Engineer: How does a small helical protein cover a surface that mixes oily and aromatic side chains with loop backbone in need of hydrogen-bond partners? That is the problem posed by our target, the RNA polymerase sigma factor 70 region 4 type 2 domain-containing protein from Lacunisphaera limnophila.

The target sequence is: MLESNDWPKLLADHLPRMPENTRKMMQMLHEQGLKIDKIASAFGLTESKVEAFLSAAHLDIYADFMRLPKTSK

The starting minibinder is: MSEREKLRKIFEALLELLEELEKKVDEESSEEVKRLKYIATSAIEELDSNPDIDLRVYRFIALFIAKKIEEIIKEI

Here is the predicted structure of the unmutated complex.
Amino acid sequence: MLESNDWPKLLADHLPRMPENTRKMMQMLHEQGLKIDKIASAFGLTESKVEAFLSAAHLDIYADFMRLPKTSK
Amino acid sequence: MSEREKLRKIFEALLELLEELEKKVDEESSEEVKRLKYIATSAIEELDSNPDIDLRVYRFIALFIAKKIEEIIKEI
Repeated sequence: MLESNDWPKLLADHLPRMPENTRKMMQMLHEQGLKIDKIASAFGLTESKVEAFLSAAHLDIYADFMRLPKTSK
Repeated sequence: MSEREKLRKIFEALLELLEELEKKVDEESSEEVKRLKYIATSAIEELDSNPDIDLRVYRFIALFIAKKIEEIIKEI
């Protein structure tokens, strides 16, 4: 019934729609298991800036999840 | 106290702040506050009901809400 609460599936559905740098940061975090300091170093950004990008991306996915059922079209 | 329980208490604290903030802001900010309250309430429900969630995800959500509260307070 509530299959839409599957985070790995929701993440996979959202990754292609993210801006390229946000997508790469999310993949480094979730697929490669890198910590924020390593991600920040890779992008030449502060940890605070990386946290802002990641927090916004996580909220976007979570907000979409909370609006179920989606029209999805 | 477990990490899950700590995070739940953080969302509860954020929700209390949002309820107080809603009383002090204009109509545009009030809609933003209502969205943040819904997100916080939904996060607490998920923390209570789903033992397999990724707590890192919810830490980022809590950070976002805290940052938005800070921004709204600066404008009062």

Analyst: Every structure and binding effect we discuss is computed, not measured. Each variant is compared with the parent sequence, meaning the best design so far, and only an improvement is carried forward.

Engineer: Is predicted binding lost with I39V?

Analyst: Yes, it declines. I39, on the binder's second helix, rests against target L59, Y62 and M66, and with valine the binder has no reliable placement. Valine is one carbon smaller, so it probably fills this hydrophobic patch less well.

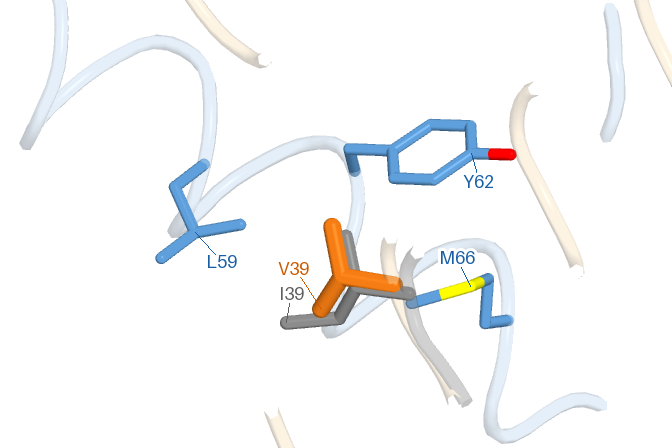
I39V is laid onto the parent's pose beside target L59, Y62 and M66, with the old side chain gray, the new one orange and target residues blue. In every panel, a dashed line is a polar contact in that particular model; the text goes by what most predictions agree on, which may be fewer bonds.

Engineer: Might you tell me if E46D makes this a weaker binder in the predictions?

Analyst: Not weaker; predicted to be far stronger, in fact. E46, on helix 2, has no steady partner, whereas aspartate lies against target M1 and L2 and hydrogen-bonds to the L2 backbone and to Y62. Binder S42 also gains a hydrogen bond to target Y62. The charge is unchanged, so the shorter side chain seems to position the carboxylate better. E46D joins the parent sequence.

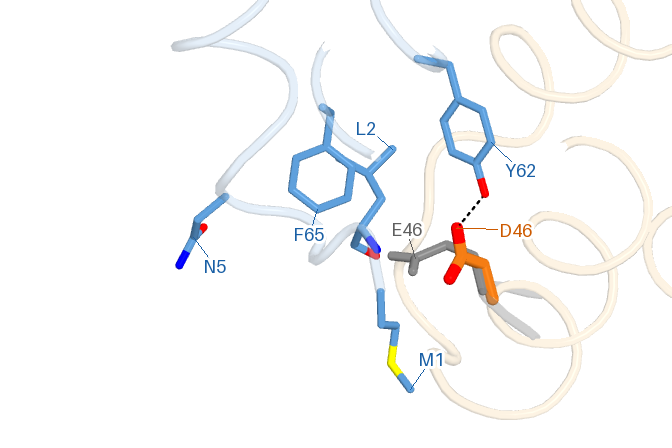
E46D is shown with target M1, L2, N5, Y62 and F65.

Engineer: Will N50I let the modelled binder engage the target more strongly?

Analyst: No, less strongly, by prediction. N50, in the loop after helix 2, hydrogen-bonds to the backbone of target L2, which isoleucine only grazes. Binder S49 picks up a bond to that backbone, but apparently cannot make up for the missing amide.

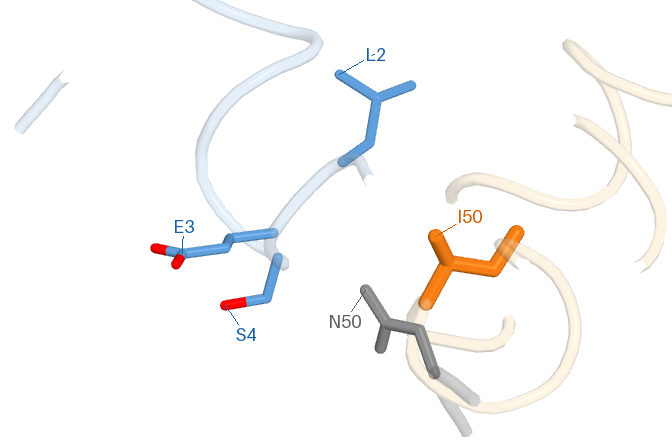
N50I is shown with target L2, E3 and S4.

Engineer: Is predicted binding lost with R35M?

Analyst: Yes, it declines sharply. R35, on helix 2, sits near target R67, so removing its positive charge might be expected to ease repulsion. Yet the variant has no dependable bound arrangement, and the contacts don't explain why.

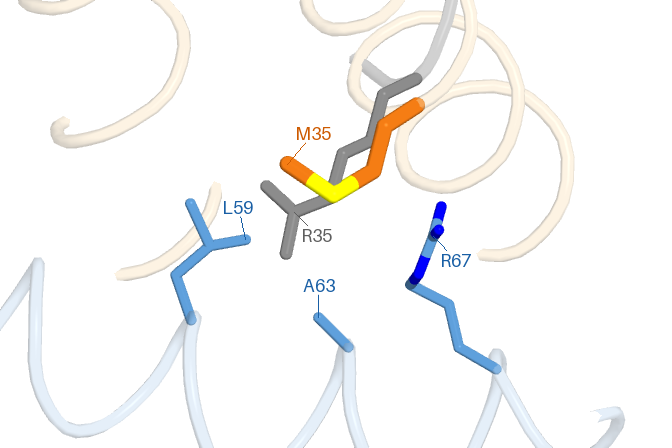
R35M is shown with target L59, A63 and R67.

Engineer: I was wondering whether A43G makes this a weaker binder in the predictions.

Analyst: Yes, a far weaker one is predicted. The backbone of A43, on helix 2, hydrogen-bonds to target Y62, while glycine hardly meets that residue. Binder D46 also stops packing against target L2, although binder R56 gains a bond to target H30. Glycine's flexibility may loosen this stretch of helix.

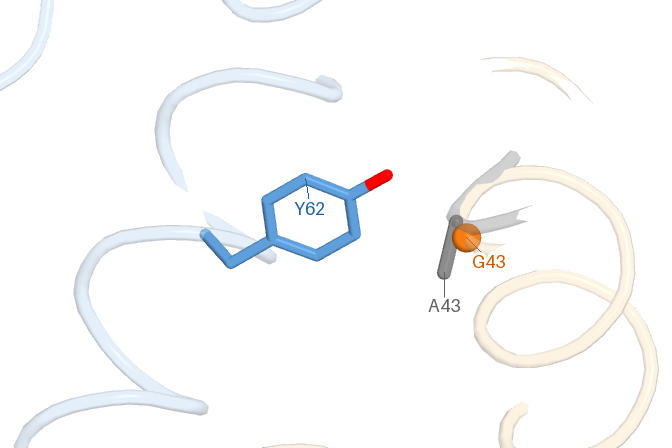
A43G is shown with target Y62.

Engineer: Will F60T let the modelled binder engage more strongly?

Analyst: No, much less strongly, by prediction. F60, on helix 3, nestles among target L29, I36, L54, S55 and H58. With threonine the binder cannot be placed with confidence, probably because a small polar side chain leaves that largely hydrophobic pocket unfilled.

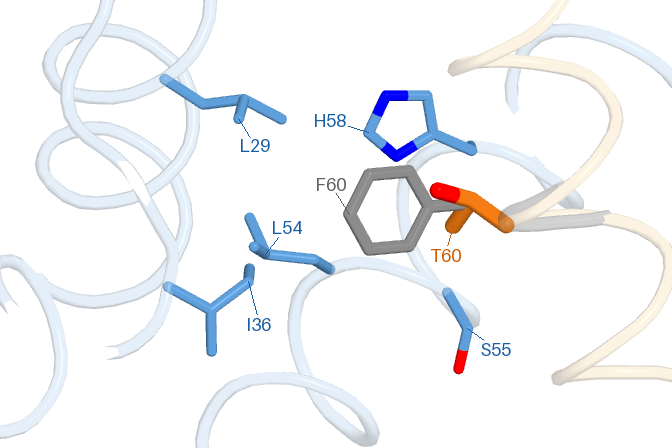
F60T is laid onto the parent's pose beside target L29, I36, L54, S55 and H58.

Engineer: Is predicted binding lost with V57P?

Analyst: No, a large gain is predicted. Proline, early in helix 3, touches target W7 and H58 just as valine does. Elsewhere, binder R35 leaves target R67 and bonds to the backbone of target P69, while binder I39 and N50 reach target L68 and E3, respectively. Proline often suits a helix's first turn, and its rigidity may seat the whole binder better. V57P joins E46D in the parent sequence.

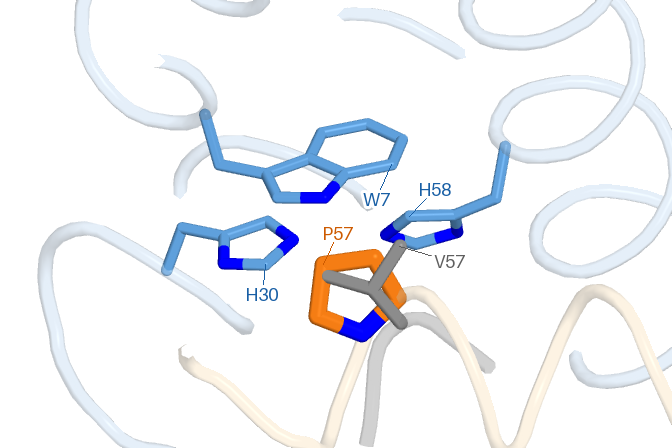
V57P is shown with target W7, H30 and H58.

Engineer: Could you tell me if R35M makes this new parent sequence a weaker binder in the predictions?

Analyst: Not weaker this time, just about equivalent as computed. Methionine gives up the bond to target P69 but keeps contact with T71 and adds L68. That packing may compensate. The same replacement can evidently fare differently in different parents.

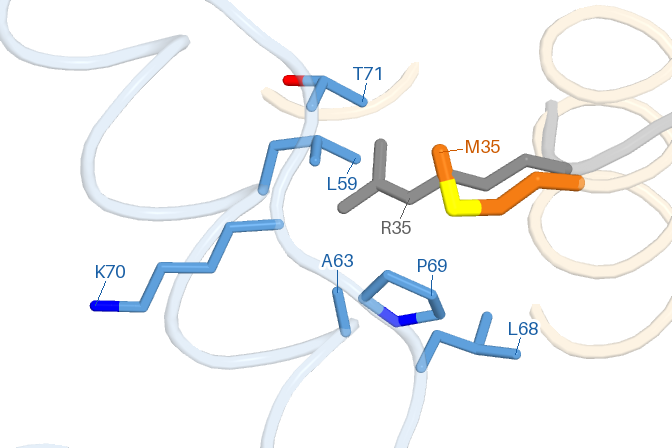
R35M is shown with target L68, P69, K70 and T71.

Engineer: Will N50R let the modelled binder engage more strongly?

Analyst: No, far less strongly, by prediction. N50 now bonds to the backbone of target L2 and S4 and leans on E3. Arginine merely rests against S4, and binder D46 loses its bond to target L2. The long side chain seems to disturb a closely spaced polar network.

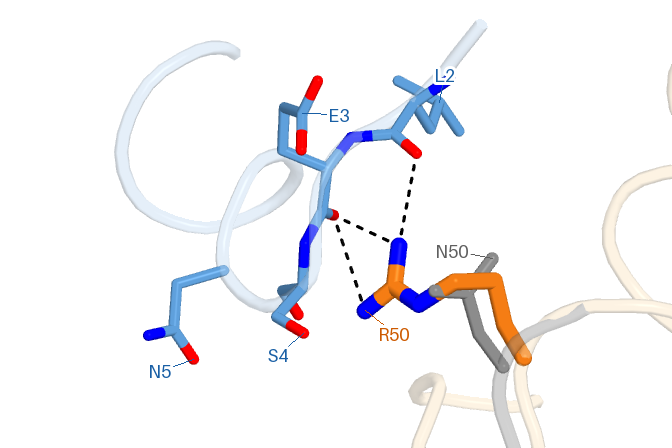
N50R is shown with target L2, E3, S4 and N5.

Engineer: Is predicted binding lost with A43Y?

Analyst: Yes, it falls steeply. Alanine sits close enough for its backbone to bond to target Y62, and with tyrosine no trustworthy complex emerges. There is probably too little room for a large ring.

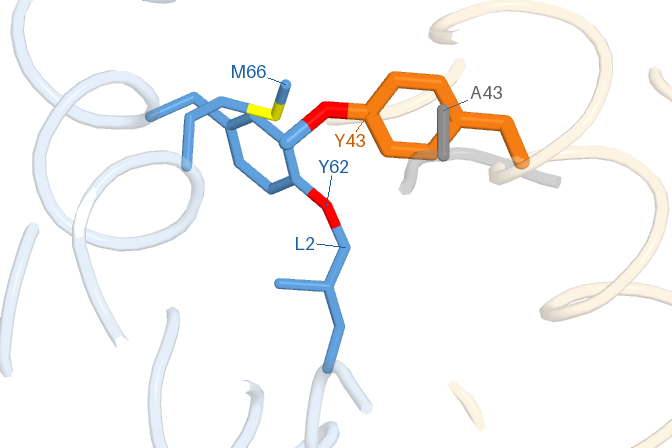
A43Y is shown with target L2, Y62 and M66.

Engineer: I wonder whether A43I makes for a weaker predicted binder.

Analyst: Not weaker, just comparable as modelled. Isoleucine packs against target Y62 in place of the backbone bond. Binder E45 gains contact with target M1, while binder S49 loses it and L63 leaves target S55. Moderate aliphatic bulk appears to fit without adding anything overall.

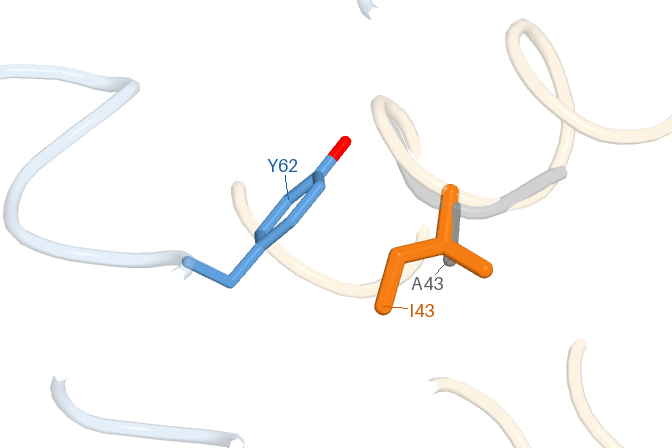
A43I is shown with target Y62.

Engineer: Will Y58L let the modelled binder engage more strongly?

Analyst: No, much less strongly, by prediction. Y58, on helix 3, hydrogen-bonds to target W7 and lies against both W7 and Y62. Leucine retains only Y62, and binder N50 and I53 lose their hold on target S4. Tyrosine's reach and hydroxyl probably help organize this corner of the interface.

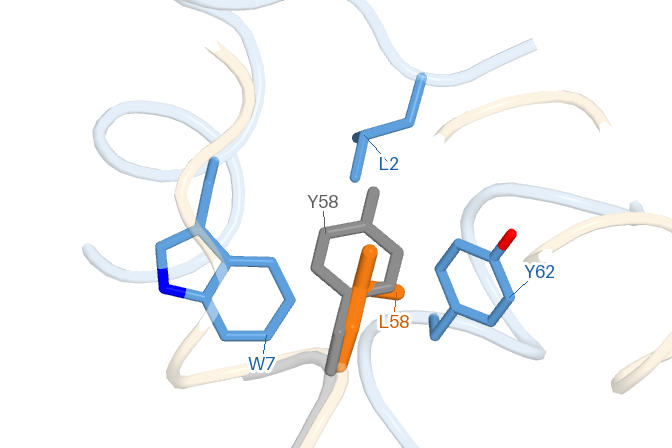
Y58L is shown with target L2, W7 and Y62.

Engineer: Is predicted binding lost with F64Y?

Analyst: No, it's preserved in the prediction. Either ring on helix 3 covers target S55, A56 and L59. The added hydroxyl seems to find room but no bonding partner.

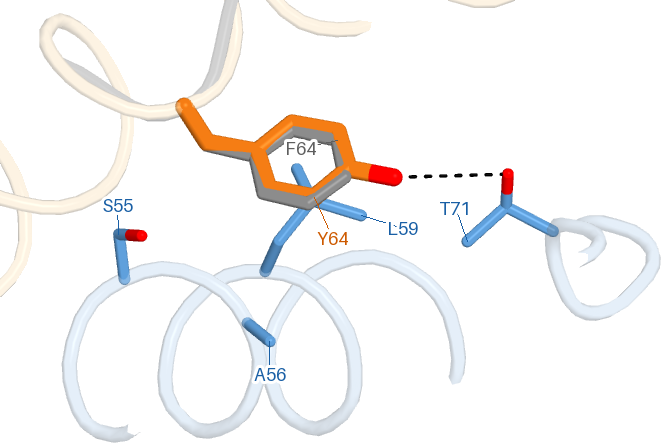
F64Y is shown with target S55, A56, L59 and T71.

Engineer: Might you tell me if Y38Q gives a weaker predicted binder?

Analyst: Not weaker, just about equal as computed. Y38, on helix 2, touches target M66, and glutamine touches target L68 instead. Binder N50 loses its bond to target S4 without evident cost. An aromatic ring appears unnecessary at position 38.

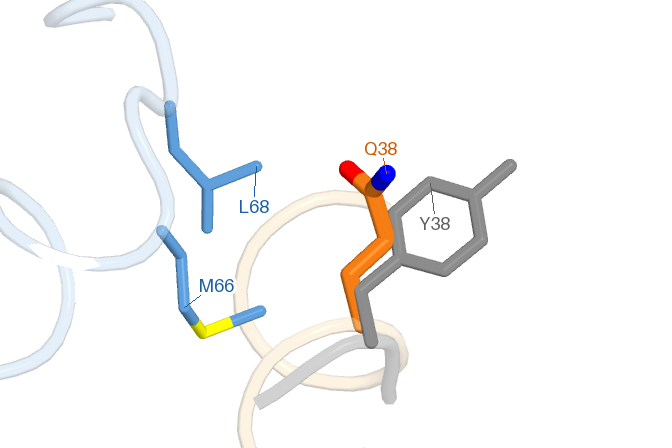
Y38Q is shown with target M66 and L68.

Engineer: Will N50Y let the modelled binder engage more strongly?

Analyst: No, less strongly, by prediction. Tyrosine lies against target S4 and N5 without asparagine's bonds to the backbone, and binder D46 lets go of target L2. As with isoleucine and arginine, packing seems a poor substitute for the small amide.

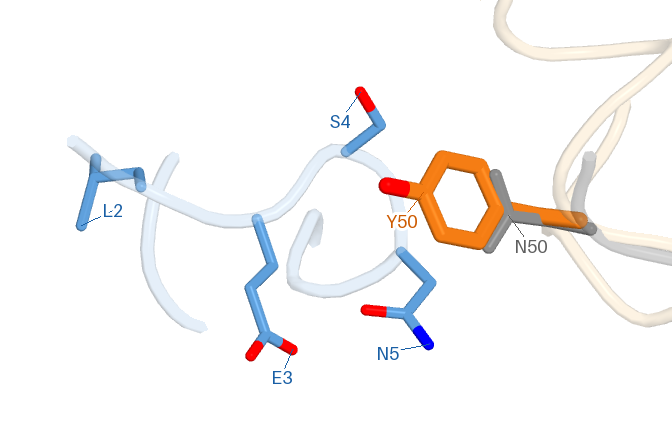
N50Y is shown with target L2, E3, S4 and N5.

Engineer: Is predicted binding lost with I39S?

Analyst: Yes, it drops greatly. I39 now contacts target L59, Y62, M66 and L68, and serine leaves the binder's position uncertain. Together with the valine variant, this suggests that the patch needs ample hydrophobic bulk.

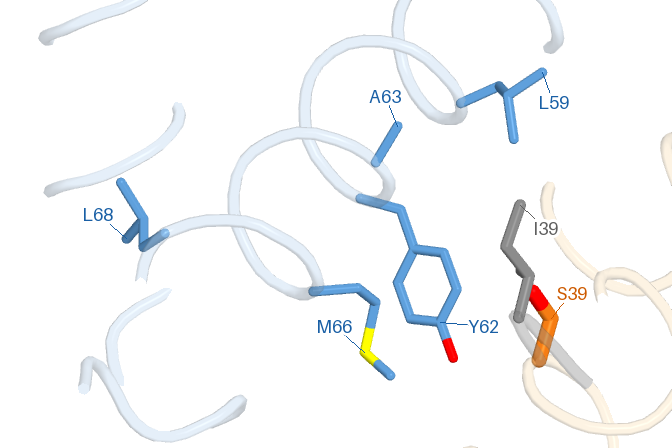
I39S is shown with target L59, Y62, A63, M66 and L68.

Engineer: I was wondering whether R35K makes this a weaker binder in the predictions.

Analyst: Not weaker, just equivalent as modelled. Lysine keeps the bond to the backbone of target P69, bonds to T71 and touches L68. One long, positively charged side chain appears to stand in for the other.

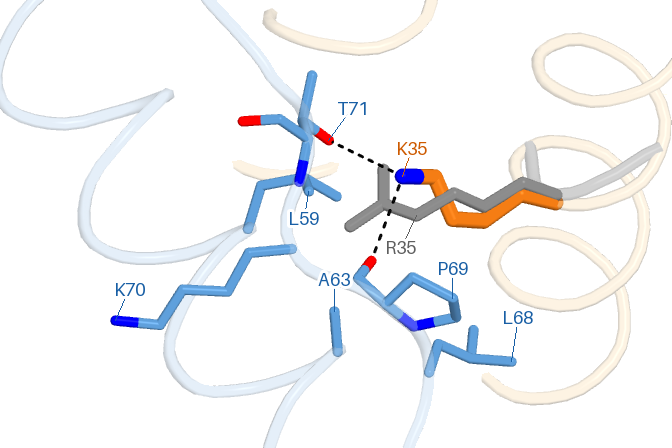
R35K is shown with target L68, P69, K70 and T71.

Engineer: Will P57Q let the modelled binder engage more strongly?

Analyst: No, far less strongly, by prediction. Proline fits against target W7 and H58, whereas glutamine yields no convincing bound structure. Being longer and more polar than proline or valine, it may suit those rings poorly, and it lacks proline's backbone restraint.

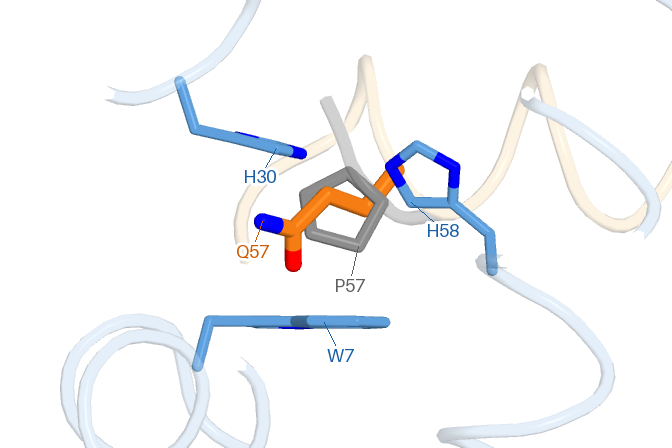
P57Q is shown with target W7, H30 and H58.

Engineer: Is predicted binding lost with I53L?

Analyst: Yes, it declines. I53, in the binder's loop, rests on target S4 and W7. Leucine meets target E3 instead, and binder N50 loses its bond to S4. The side chains are isomers, so the position of the branch probably matters.

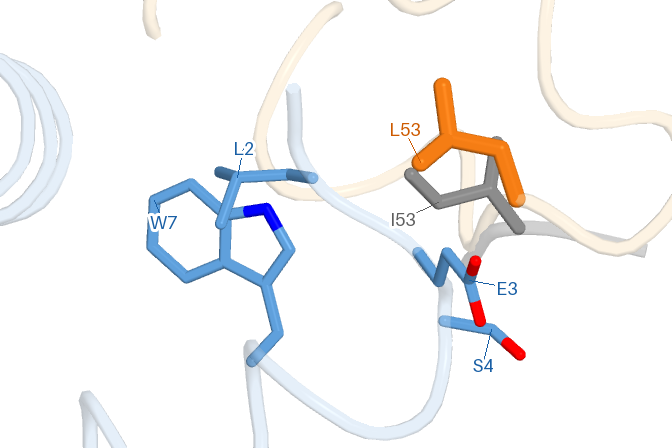
I53L is shown with target L2, E3, S4 and W7.

Engineer: Which design comes out best overall?

Analyst: The one carrying E46D and V57P. It is predicted to bind far better than the start, and its interface is modelled with confidence.

Its sequence is: MSEREKLRKIFEALLELLEELEKKVDEESSEEVKRLKYIATSAIEDLDSNPDIDLRPYRFIALFIAKKIEEIIKEI

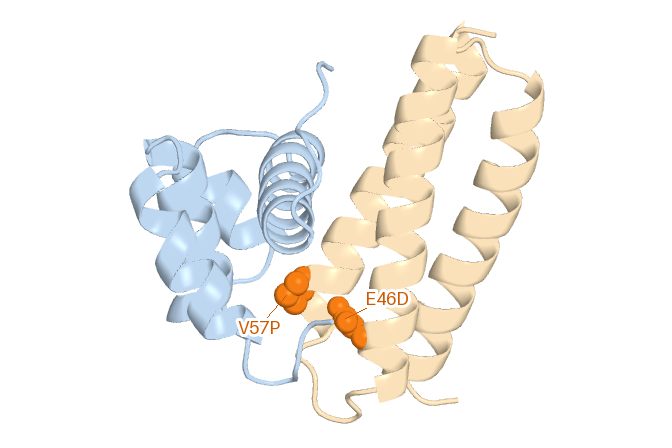
The final complex is shown with the target pale blue, the binder pale orange, and the E46D and V57P side chains as orange spheres.

Engineer: So what does this target want from a binder?

Analyst: The predictions favor a well-filled hydrophobic center, with binder I39 against target L59, Y62, M66 and L68, and binder F60 in the pocket around target L29, I36 and L54. Binder Y58 bridges target W7 and Y62. Binder I61 also lies in this center, though no variant tests it.

Beside the target's N-terminal loop, they favor short polar side chains that bond to its backbone, namely aspartate at binder position 46 and asparagine at 50. They also favor isoleucine at 53 and a compact, rigid proline at 57, both against target W7.

There is latitude elsewhere in the final binder. Taken singly, lysine or methionine at 35, glutamine at 38, isoleucine at 43 and tyrosine at 64 leave predicted binding about the same. The predictions argue against shrinking 39, 58 or 60, putting glycine or a large ring at 43, lengthening 46, trading the amide at 50 for bulk, moving the branch at 53, or placing glutamine at 57.